Substitutions in a minibinder for a SpoU-type methyltransferase

The target, a tRNA/rRNA methyltransferase SpoU type domain-containing protein from Candidatus Daviesbacteria: MKNYAGLTREERIQKAMSLRKDDFCLVLENLAEESNIAAILRTAEAFGVGKVCIIHPLGSKPHINRGAAKGAVQWLNIEFFTSVSLCFHELRTANFELIGALVDPQAKVLWQEDFSGKVAIVVGNEAQGMSEEAQKLVDKNIYLPMLGLTESLNVSVAAAIFLYEVIRQKER

The starting binder, 63 residues long: MRSVLEQFRNGRRFRINLNAAYEAALEESEDEEDFDEDSDEFIDRVFDVFDEAWDEMIELEAR

Predicted complex (target, then binder):
């Protein structure tokens, strides 16, 4: 907000684009709920995420809330894929490390992972998590420890926490 | 200008770029007398371009 005081609409757009981080991507694999996608896109735009890749399998057309799309389409680079392998290949060709949001024996707690390089965070389906294919293809995993009885957070909330930690490290 | 729908030959795999859909809709609309980039009508056009690309992708996958 303060970054844009006194600017015209065009100047605000140009400044926002110049602040976009080209070393940070977010991958949304098969999210089912439009409201989760919309919230994540809003958060990603606010934090200057360079690109959001949405992997949506064939069989249904993705539905994006018009209000969320206004901000996102102007400021955020959004690409849709029907294939995990194509999406991940493209990111690797661009030298991104793929980091999945998944609890496994080798996963690091979010704040123990180093996000100083080019990173793409992968979040999966609200009920099923990342597909088996995505799990095999990511380079490593991170997780949020649940200290209470709740086993997981809403995906949009988890994504916001992941995005914040990445931005916190990159802004040092 | 980037293509809205891109087909990759080595696997019949596809990418759709929403920013390209936005740019295509903008190019079609910006010279209109009452053009308003923030209007619901314009945003509907962006998604019409996206929807057409998605439908084309589905047809290509069926071949």
């Amino acid at each position: 907000m303060k970054n844009y005081a006194g600017l015209t609409r065009e100047e605000r757009i140009q400044k926002a684009m110049s602040l976009r981080k080209d070393d940070f991507c977010l991958v949304l694999e098969n999210l089912a709920e439009e409201s989760n996608i919309a919230a994540i896109l809003r958060t990603a735009e606010a934090f200057g995420v360079g690109k959001v890749c949405i992997i949506h399998p064939l069989g249904s057309k993705p539905h994006i809330n018009r209000g969320a799309a206004k901000g996102a389409v102007q400021w955020l680079n959004i690409e849709f894929f029907t294939s995990v392998s194509l999406c991940f290949h493209e990111l690797r060709t661009a030298n991104f490390e793929l980091i999945g949001a998944l609890v496994d024996p080798q996963a690091k707690v979010l704040w123990q992972e180093d996000f100083s390089g080019k990173v793409a965070i992968v979040v999966g389906n609200e009920a099923q998590g990342m597909s088996e294919e995505a799990q095999k293809l990511v380079d490593k995993n991170i997780y949020l420890p649940m200290l209470g009885l709740t086993e997981s957070l809403n995906v949009s909330v988890a994504a916001a926490i992941f995005l914040y930690e990445v931005i916190r490290q990159k802004e040092r | 200008m980037r293509s809205v729908l891109e087909q990759f030959r080595n696997g019949r795999r596809f990418r759709i770029n929403l920013n390209a859909a936005y740019e295509a809709a903008l190019e079609e609309s910006e010279d209109e007398e009452d053009f308003d980039e923030d209007s619901d009508e314009f945003i509907d056009r962006v998604f019409d371009v996206f929807d057409e690309a998605w439908d084309e992708m589905i047809e290509l996958e069926a071949r």

The site centres on a target strand, Ile78 to Phe81, which pairs with the binder's second strand. Beside it, the binder's first helix meets target Val73 and Gln74. Its second helix runs from target Lys70 and Arg66 to the loop carrying Leu58, Lys61 and Pro62.

All structures and binding outcomes here are computed predictions, and none is measured. Each candidate carries substitutions in the binder and is compared with the baseline, the best design up to that point.

1. What does I58E do near the end of the second helix? The candidate ranks about the same as the starting design and is set aside. Ile58 rests against target Leu58, whereas glutamate only grazes that residue and target Gly59 and Ser60. The hydrophobic contact seems dispensable.

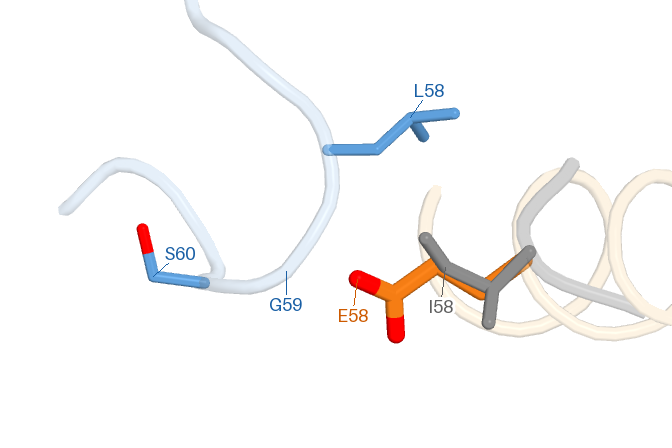
I58E beside target Leu58, Gly59 and Ser60, with the old side chain gray, the new one orange and target residues blue. These views use one predicted model apiece and draw its polar contacts as dashes; a bond that most other predictions lack is treated as absent in the text.

2. How does I43F fare, early in the same helix? The ranking holds steady, and Ile43 stays. Isoleucine lies against target Arg66 and Lys70. The larger ring keeps Lys70 but trades Arg66 for target Val73 and Gln74, while binder Asp51 leaves target Lys61. Extra bulk appears to redistribute the packing without improving it.

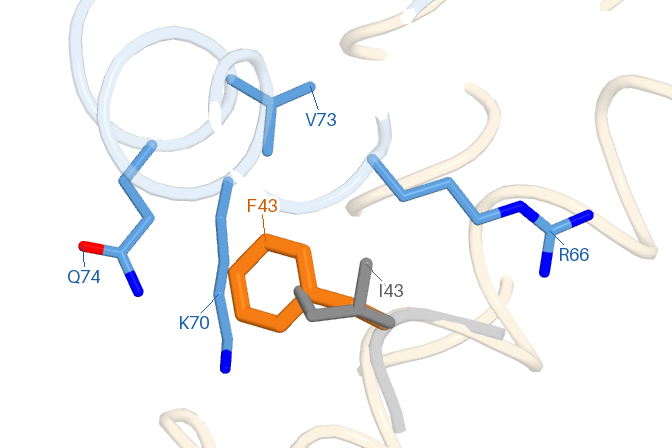
I43F with target Arg66, Lys70, Val73 and Gln74.

3. What comes of R15K/Y22R, in the second strand and first helix? The pair ranks level with the baseline and is not kept. Lys15 preserves arginine's salt bridges to target Glu79 and Glu90 and its packing against target Phe81. Arg22 retains tyrosine's contact with target Gln74 but loses Val73. Binder Phe14 gains backbone hydrogen bonding to target Thr82, so gains and losses may cancel.

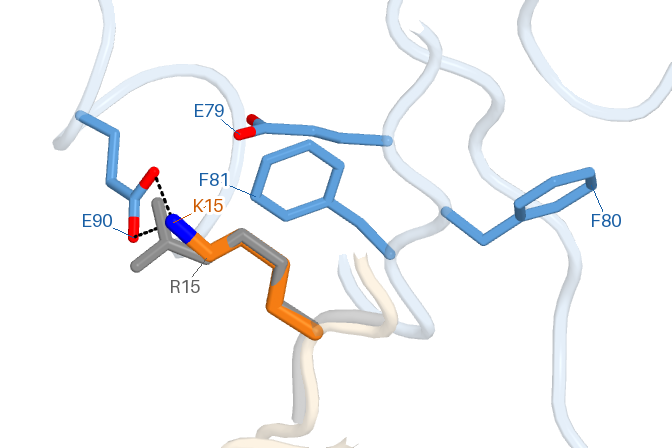
R15K with target Glu79, Phe81 and Glu90.

4. Does E37R/D40Q matter, where the binder's loop enters the second helix? The ranking hardly moves, and the baseline stands. Glu37 and Asp40 form salt bridges with target Arg9 and Lys70, respectively, and both are lost. Arg37 puts a like charge beside Arg9, though its backbone hydrogen-bonds to target Gln74, and Gln40 merely brushes target Arg66 and Gly67. These ion pairs may contribute little, as is common where water competes for charges.

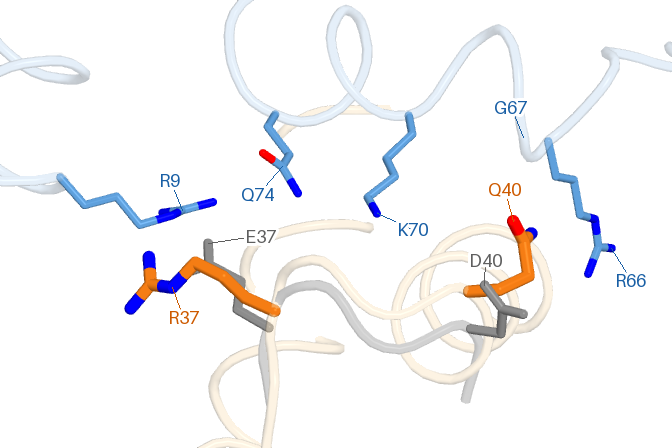
E37R/D40Q with target Arg9, Arg66, Lys70 and Gln74.

5. What happens with R15K/I58E? This candidate ranks better and becomes the baseline. Lys15 again holds the salt bridges to target Glu79 and Glu90, and it adds packing against Glu90. Glu58 gives up isoleucine's packing against target Leu58 and now hydrogen-bonds to the backbone of target Gly59, which a hydrocarbon side chain cannot do. Neither substitution improves its earlier candidate, so the benefit may depend on the combination.

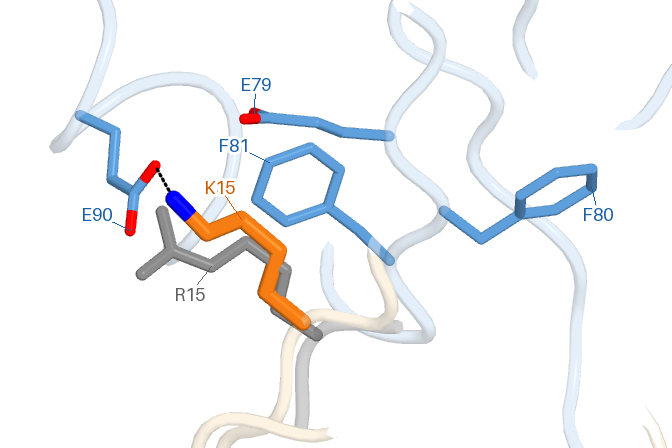
R15K with target Glu79, Phe80, Phe81 and Glu90.

6. How does the first helix take N19H? The result is a tie, so Asn19 remains. Its amide hydrogen-bonds to the backbone of target Val73, Leu76 and Ile78, while histidine makes only glancing contact there. The contacts do not explain why this loss costs so little.

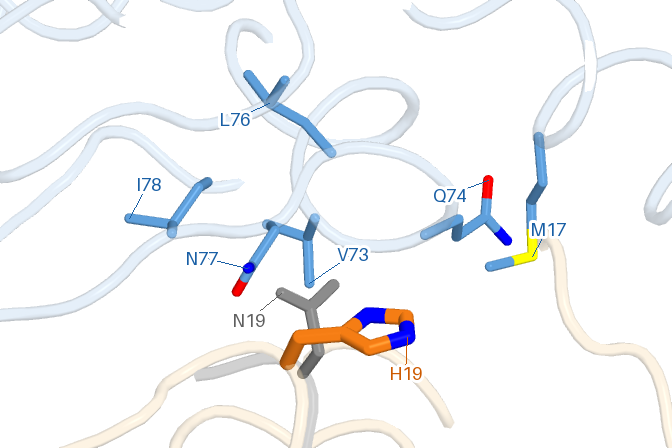
N19H with target Val73, Gln74, Leu76 and Ile78.

7. What is the effect of R13K/D51Y, in the second strand and second helix? It ranks much like the baseline and is dropped. Lys13 keeps arginine's packing against target Leu86 and hydrogen-bonds to target Ser85. Tyr51 lies against target Lys61, as aspartate does, and also reaches the backbone of target Pro62 with a hydrogen bond. Such bonds may only replace ones otherwise made with water.

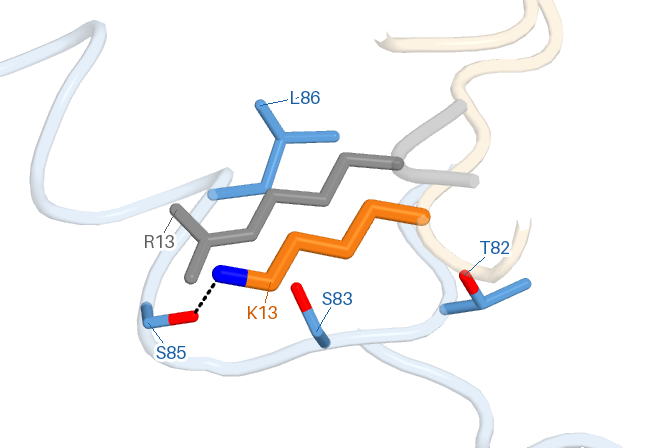
R13K with target Ser83, Ser85 and Leu86.

8. Does E61R, a charge reversal near the binder's C-terminus, shift the ranking? It makes no clear difference, and Glu61 is retained. Both side chains lie against target Leu58, but only glutamate hydrogen-bonds to target Thr82. Farther away, binder Asp38 gains a salt bridge to target Arg9. Position 61 appears tolerant of either charge.

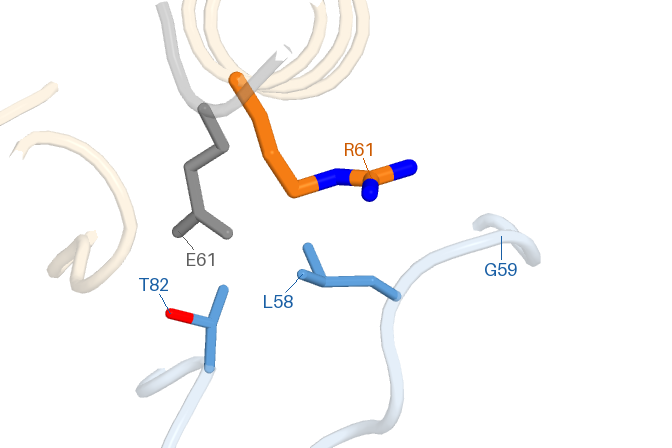
E61R with target Leu58, Gly59 and Thr82.

9. Where does Y22S/W54Y, with a substitution in each helix, leave the design? It ranks worse and is discarded. Tyr22 covers target Val73 and Gln74, which the short serine scarcely reaches. Trp54 spreads across target His56, Lys61, Pro62 and Thr82, whereas Tyr54 keeps only Lys61, packing there and hydrogen-bonding to its backbone. Binder Asp51 also takes over Asp55's salt bridge to that lysine. Lost aromatic surface is a plausible cause, though the cost cannot be divided between the positions.

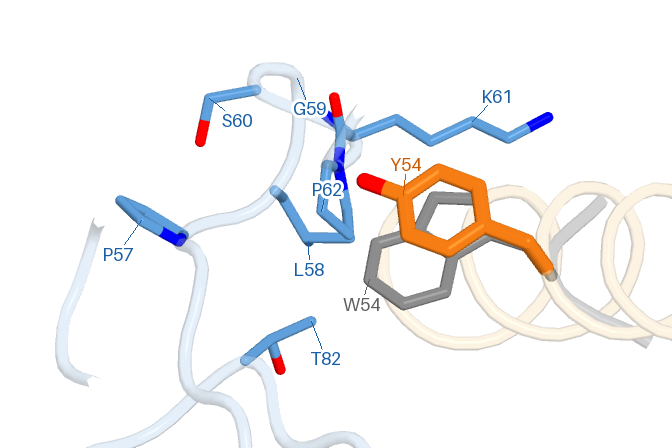
W54Y with target Lys61, Pro62 and Thr82.

10. What follows from K15N in the second strand? The candidate ranks worse, so Lys15 stays. Asparagine still touches target Phe81 and hydrogen-bonds to target Glu79, but the salt bridges to Glu79 and Glu90 are gone. Binder Arg13 also leaves target Leu86. Since both arginine and lysine serve here, the likely need is a long, positive side chain that reaches both glutamates.

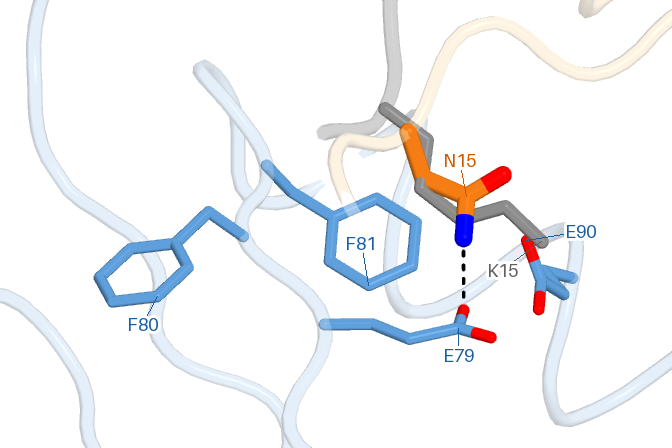
K15N with target Glu79, Phe81 and Glu90.

11. How does I16Y/F47L turn out? It ranks far worse and is not carried forward. In the baseline, Ile16 pairs its backbone with target Phe80, and Phe47 in the second helix rests on target Ala69. The candidate has no reliable predicted placement, so its contacts are unknown. A bulkier strand residue or a smaller helix residue could upset the packing that positions these elements, but neither is tested alone.

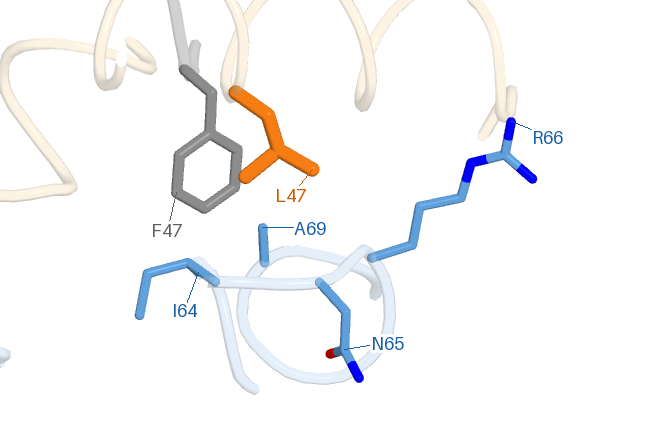
F47L with target Ile64, Asn65, Arg66 and Ala69.

12. What about N17L/D40Q? The ranking falls steeply, and the baseline is unchanged. Asn17, in the second strand, only skims target Ile78 and Glu79, while Asp40 forms a salt bridge with target Lys70. The model cannot place the candidate with confidence. D40Q is tolerated in candidate 4, which casts suspicion on the hydrophobic Leu17, although the accompanying sequence differs.

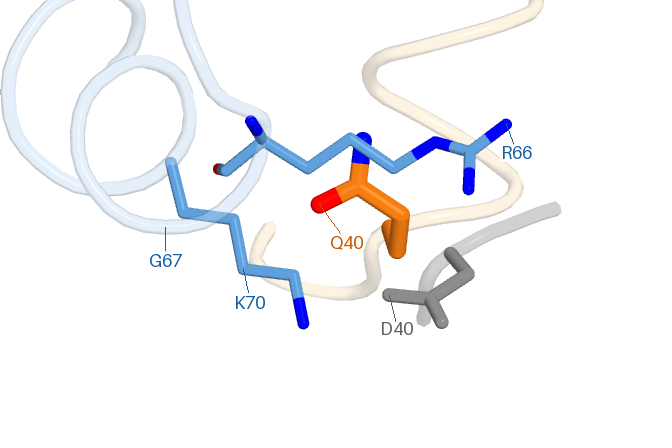
D40Q near target Arg66, Gly67 and Lys70, with the candidate laid onto the baseline's pose.

13. Does E52D in the second helix have an effect? It ranks on a par with the baseline and is left behind. Neither glutamate nor the shorter aspartate makes lasting contact with the target. An unchanged ranking fits a substitution that preserves charge away from the interface.

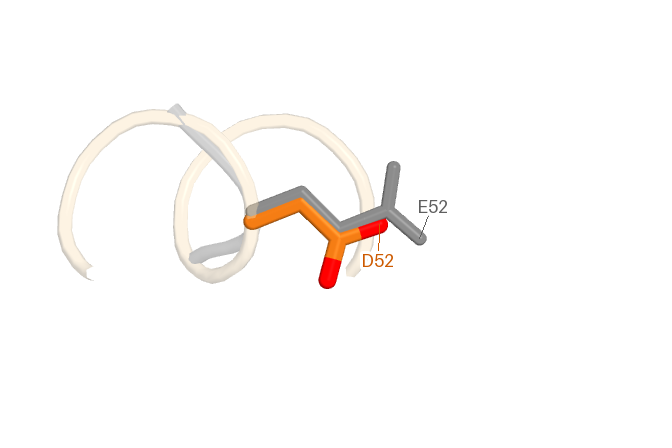
E52D, with no target residue close enough to be drawn.

14. What does F8Y/L26Y bring to the first strand and first helix? The pair ranks better, and both substitutions are carried forward. Tyr8 keeps phenylalanine's packing against target Leu86, and its hydroxyl allows a hydrogen bond to target Glu90. Tyr26 replaces leucine against target Arg9, offering a flat ring of the kind arginine often favors. Either could help, even though binder Leu18 loses contact with target Val73.

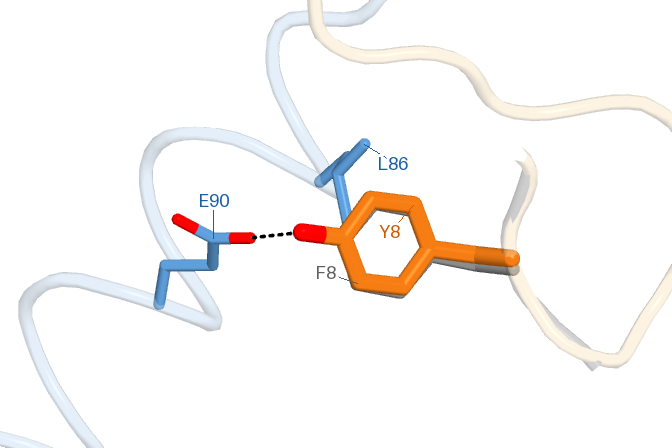
F8Y with target Leu86 and Glu90.

15. How does N17K/M57Q compare? It ranks worse than the baseline and is set aside. Lys17 packs against target Glu79, which asparagine only skims, but forms no salt bridge. In the second helix, Gln57 loses methionine's contacts with target Leu58 and Thr82, and binder Phe14 picks them up. Binder Arg2, Tyr8 and Arg13 lose contacts with target Glu79, Glu90 and Leu86, respectively. That wider loosening may explain the drop, but neither substitution can be singled out.

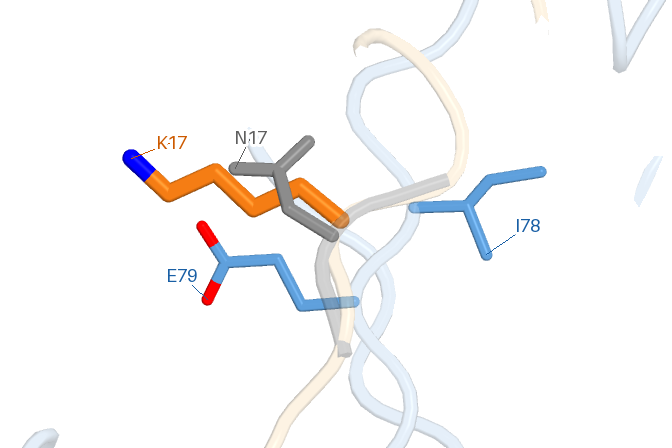
N17K with target Ile78 and Glu79.

16. What results from R13E/L18M, in the second strand and first helix? The candidate ranks better and takes over as the baseline. Glu13 keeps arginine's contacts with target Ser85 and Leu86 and adds packing and a hydrogen bond with target Ser83. A carboxylate suits these serines, whose hydroxyls can donate hydrogen bonds. Flexible Met18 retains leucine's packing and backbone pairing with target Ile78, trading target Phe80 for Val73. Either change may contribute, and the gain comes despite binder Tyr8 losing its bond to target Glu90.

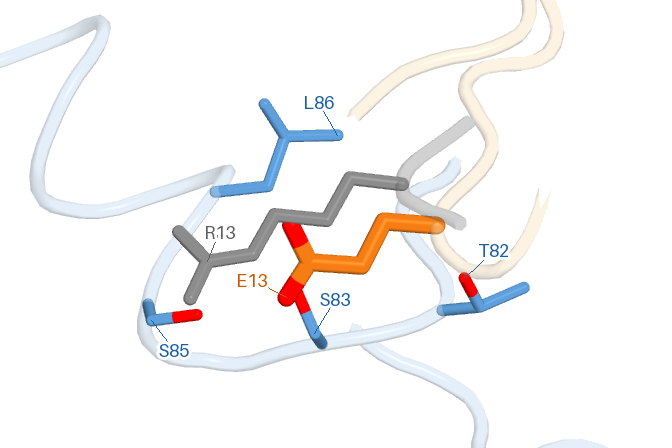
R13E with target Ser83, Ser85 and Leu86.

17. What does M57A do in the second helix? It ranks better and is kept. Methionine packs against target Leu58 and Thr82, while alanine hardly reaches Leu58. Binder Phe14 now lies against both, and binder Met18 gains target Phe80. The small, helix-favoring alanine may make room for Phe14's ring. That cannot be the whole explanation, because Phe14 gains the same contacts in the lower-ranking N17K/M57Q.

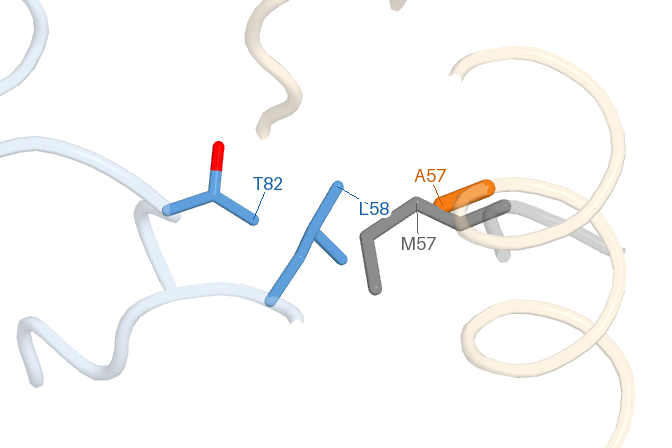
M57A with target Leu58 and Thr82.

The best design overall combines F8Y/R13E/R15K/L18M/L26Y/M57A/I58E. It ranks far better than the start and has a confidently predicted interface.

Its sequence: MRSVLEQYRNGREFKINMNAAYEAAYEESEDEEDFDEDSDEFIDRVFDVFDEAWDEAEELEAR

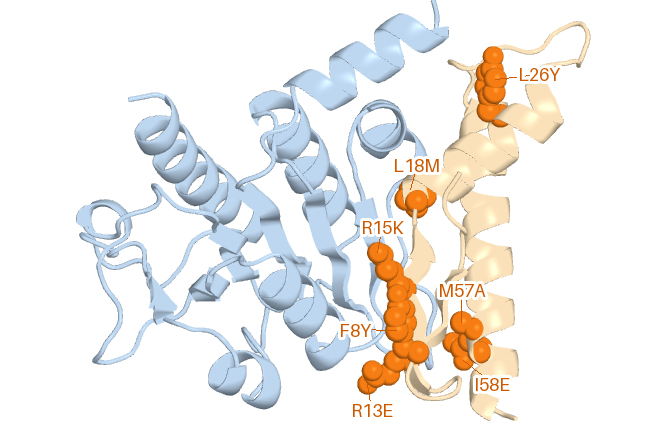
The whole final complex, with the target pale blue, the binder pale orange and the side chains that differ from the start as orange spheres.

The predictions favor a binder that pairs with the target's strand, using the backbones of binder residues 14, 16 and 18 against target Thr82, Phe80 and Ile78. The clearest side-chain preferences, each tested alone, are a long positive residue at binder position 15 for target Glu79 and Glu90, and alanine over methionine at 57.

Around that strand, the favored design places hydrophobic binder residues on the target: Met18 on Val73, Ile78 and Phe80, Phe47 on Arg66 and Val73, and Trp54 across the loop from His56 to Pro62. Binder tyrosines at 8, 22 and 26 cover target Leu86, the Val73–Gln74 patch and Arg9, respectively. Binder Glu13 hydrogen-bonds to target Ser83 and Ser85, and binder Glu58 to the backbone of target Gly59. Support for these choices comes largely from paired substitutions or modelled contacts.

The predictions argue against a short, neutral residue at binder position 15 and against shrinking Tyr22 and Trp54 together. They disfavor I16Y/F47L most strongly, along with N17L/D40Q, and both candidates that replace Asn17 rank worse. The substitutions tried at binder positions 19, 43, 52 and 61 leave predicted binding about the same.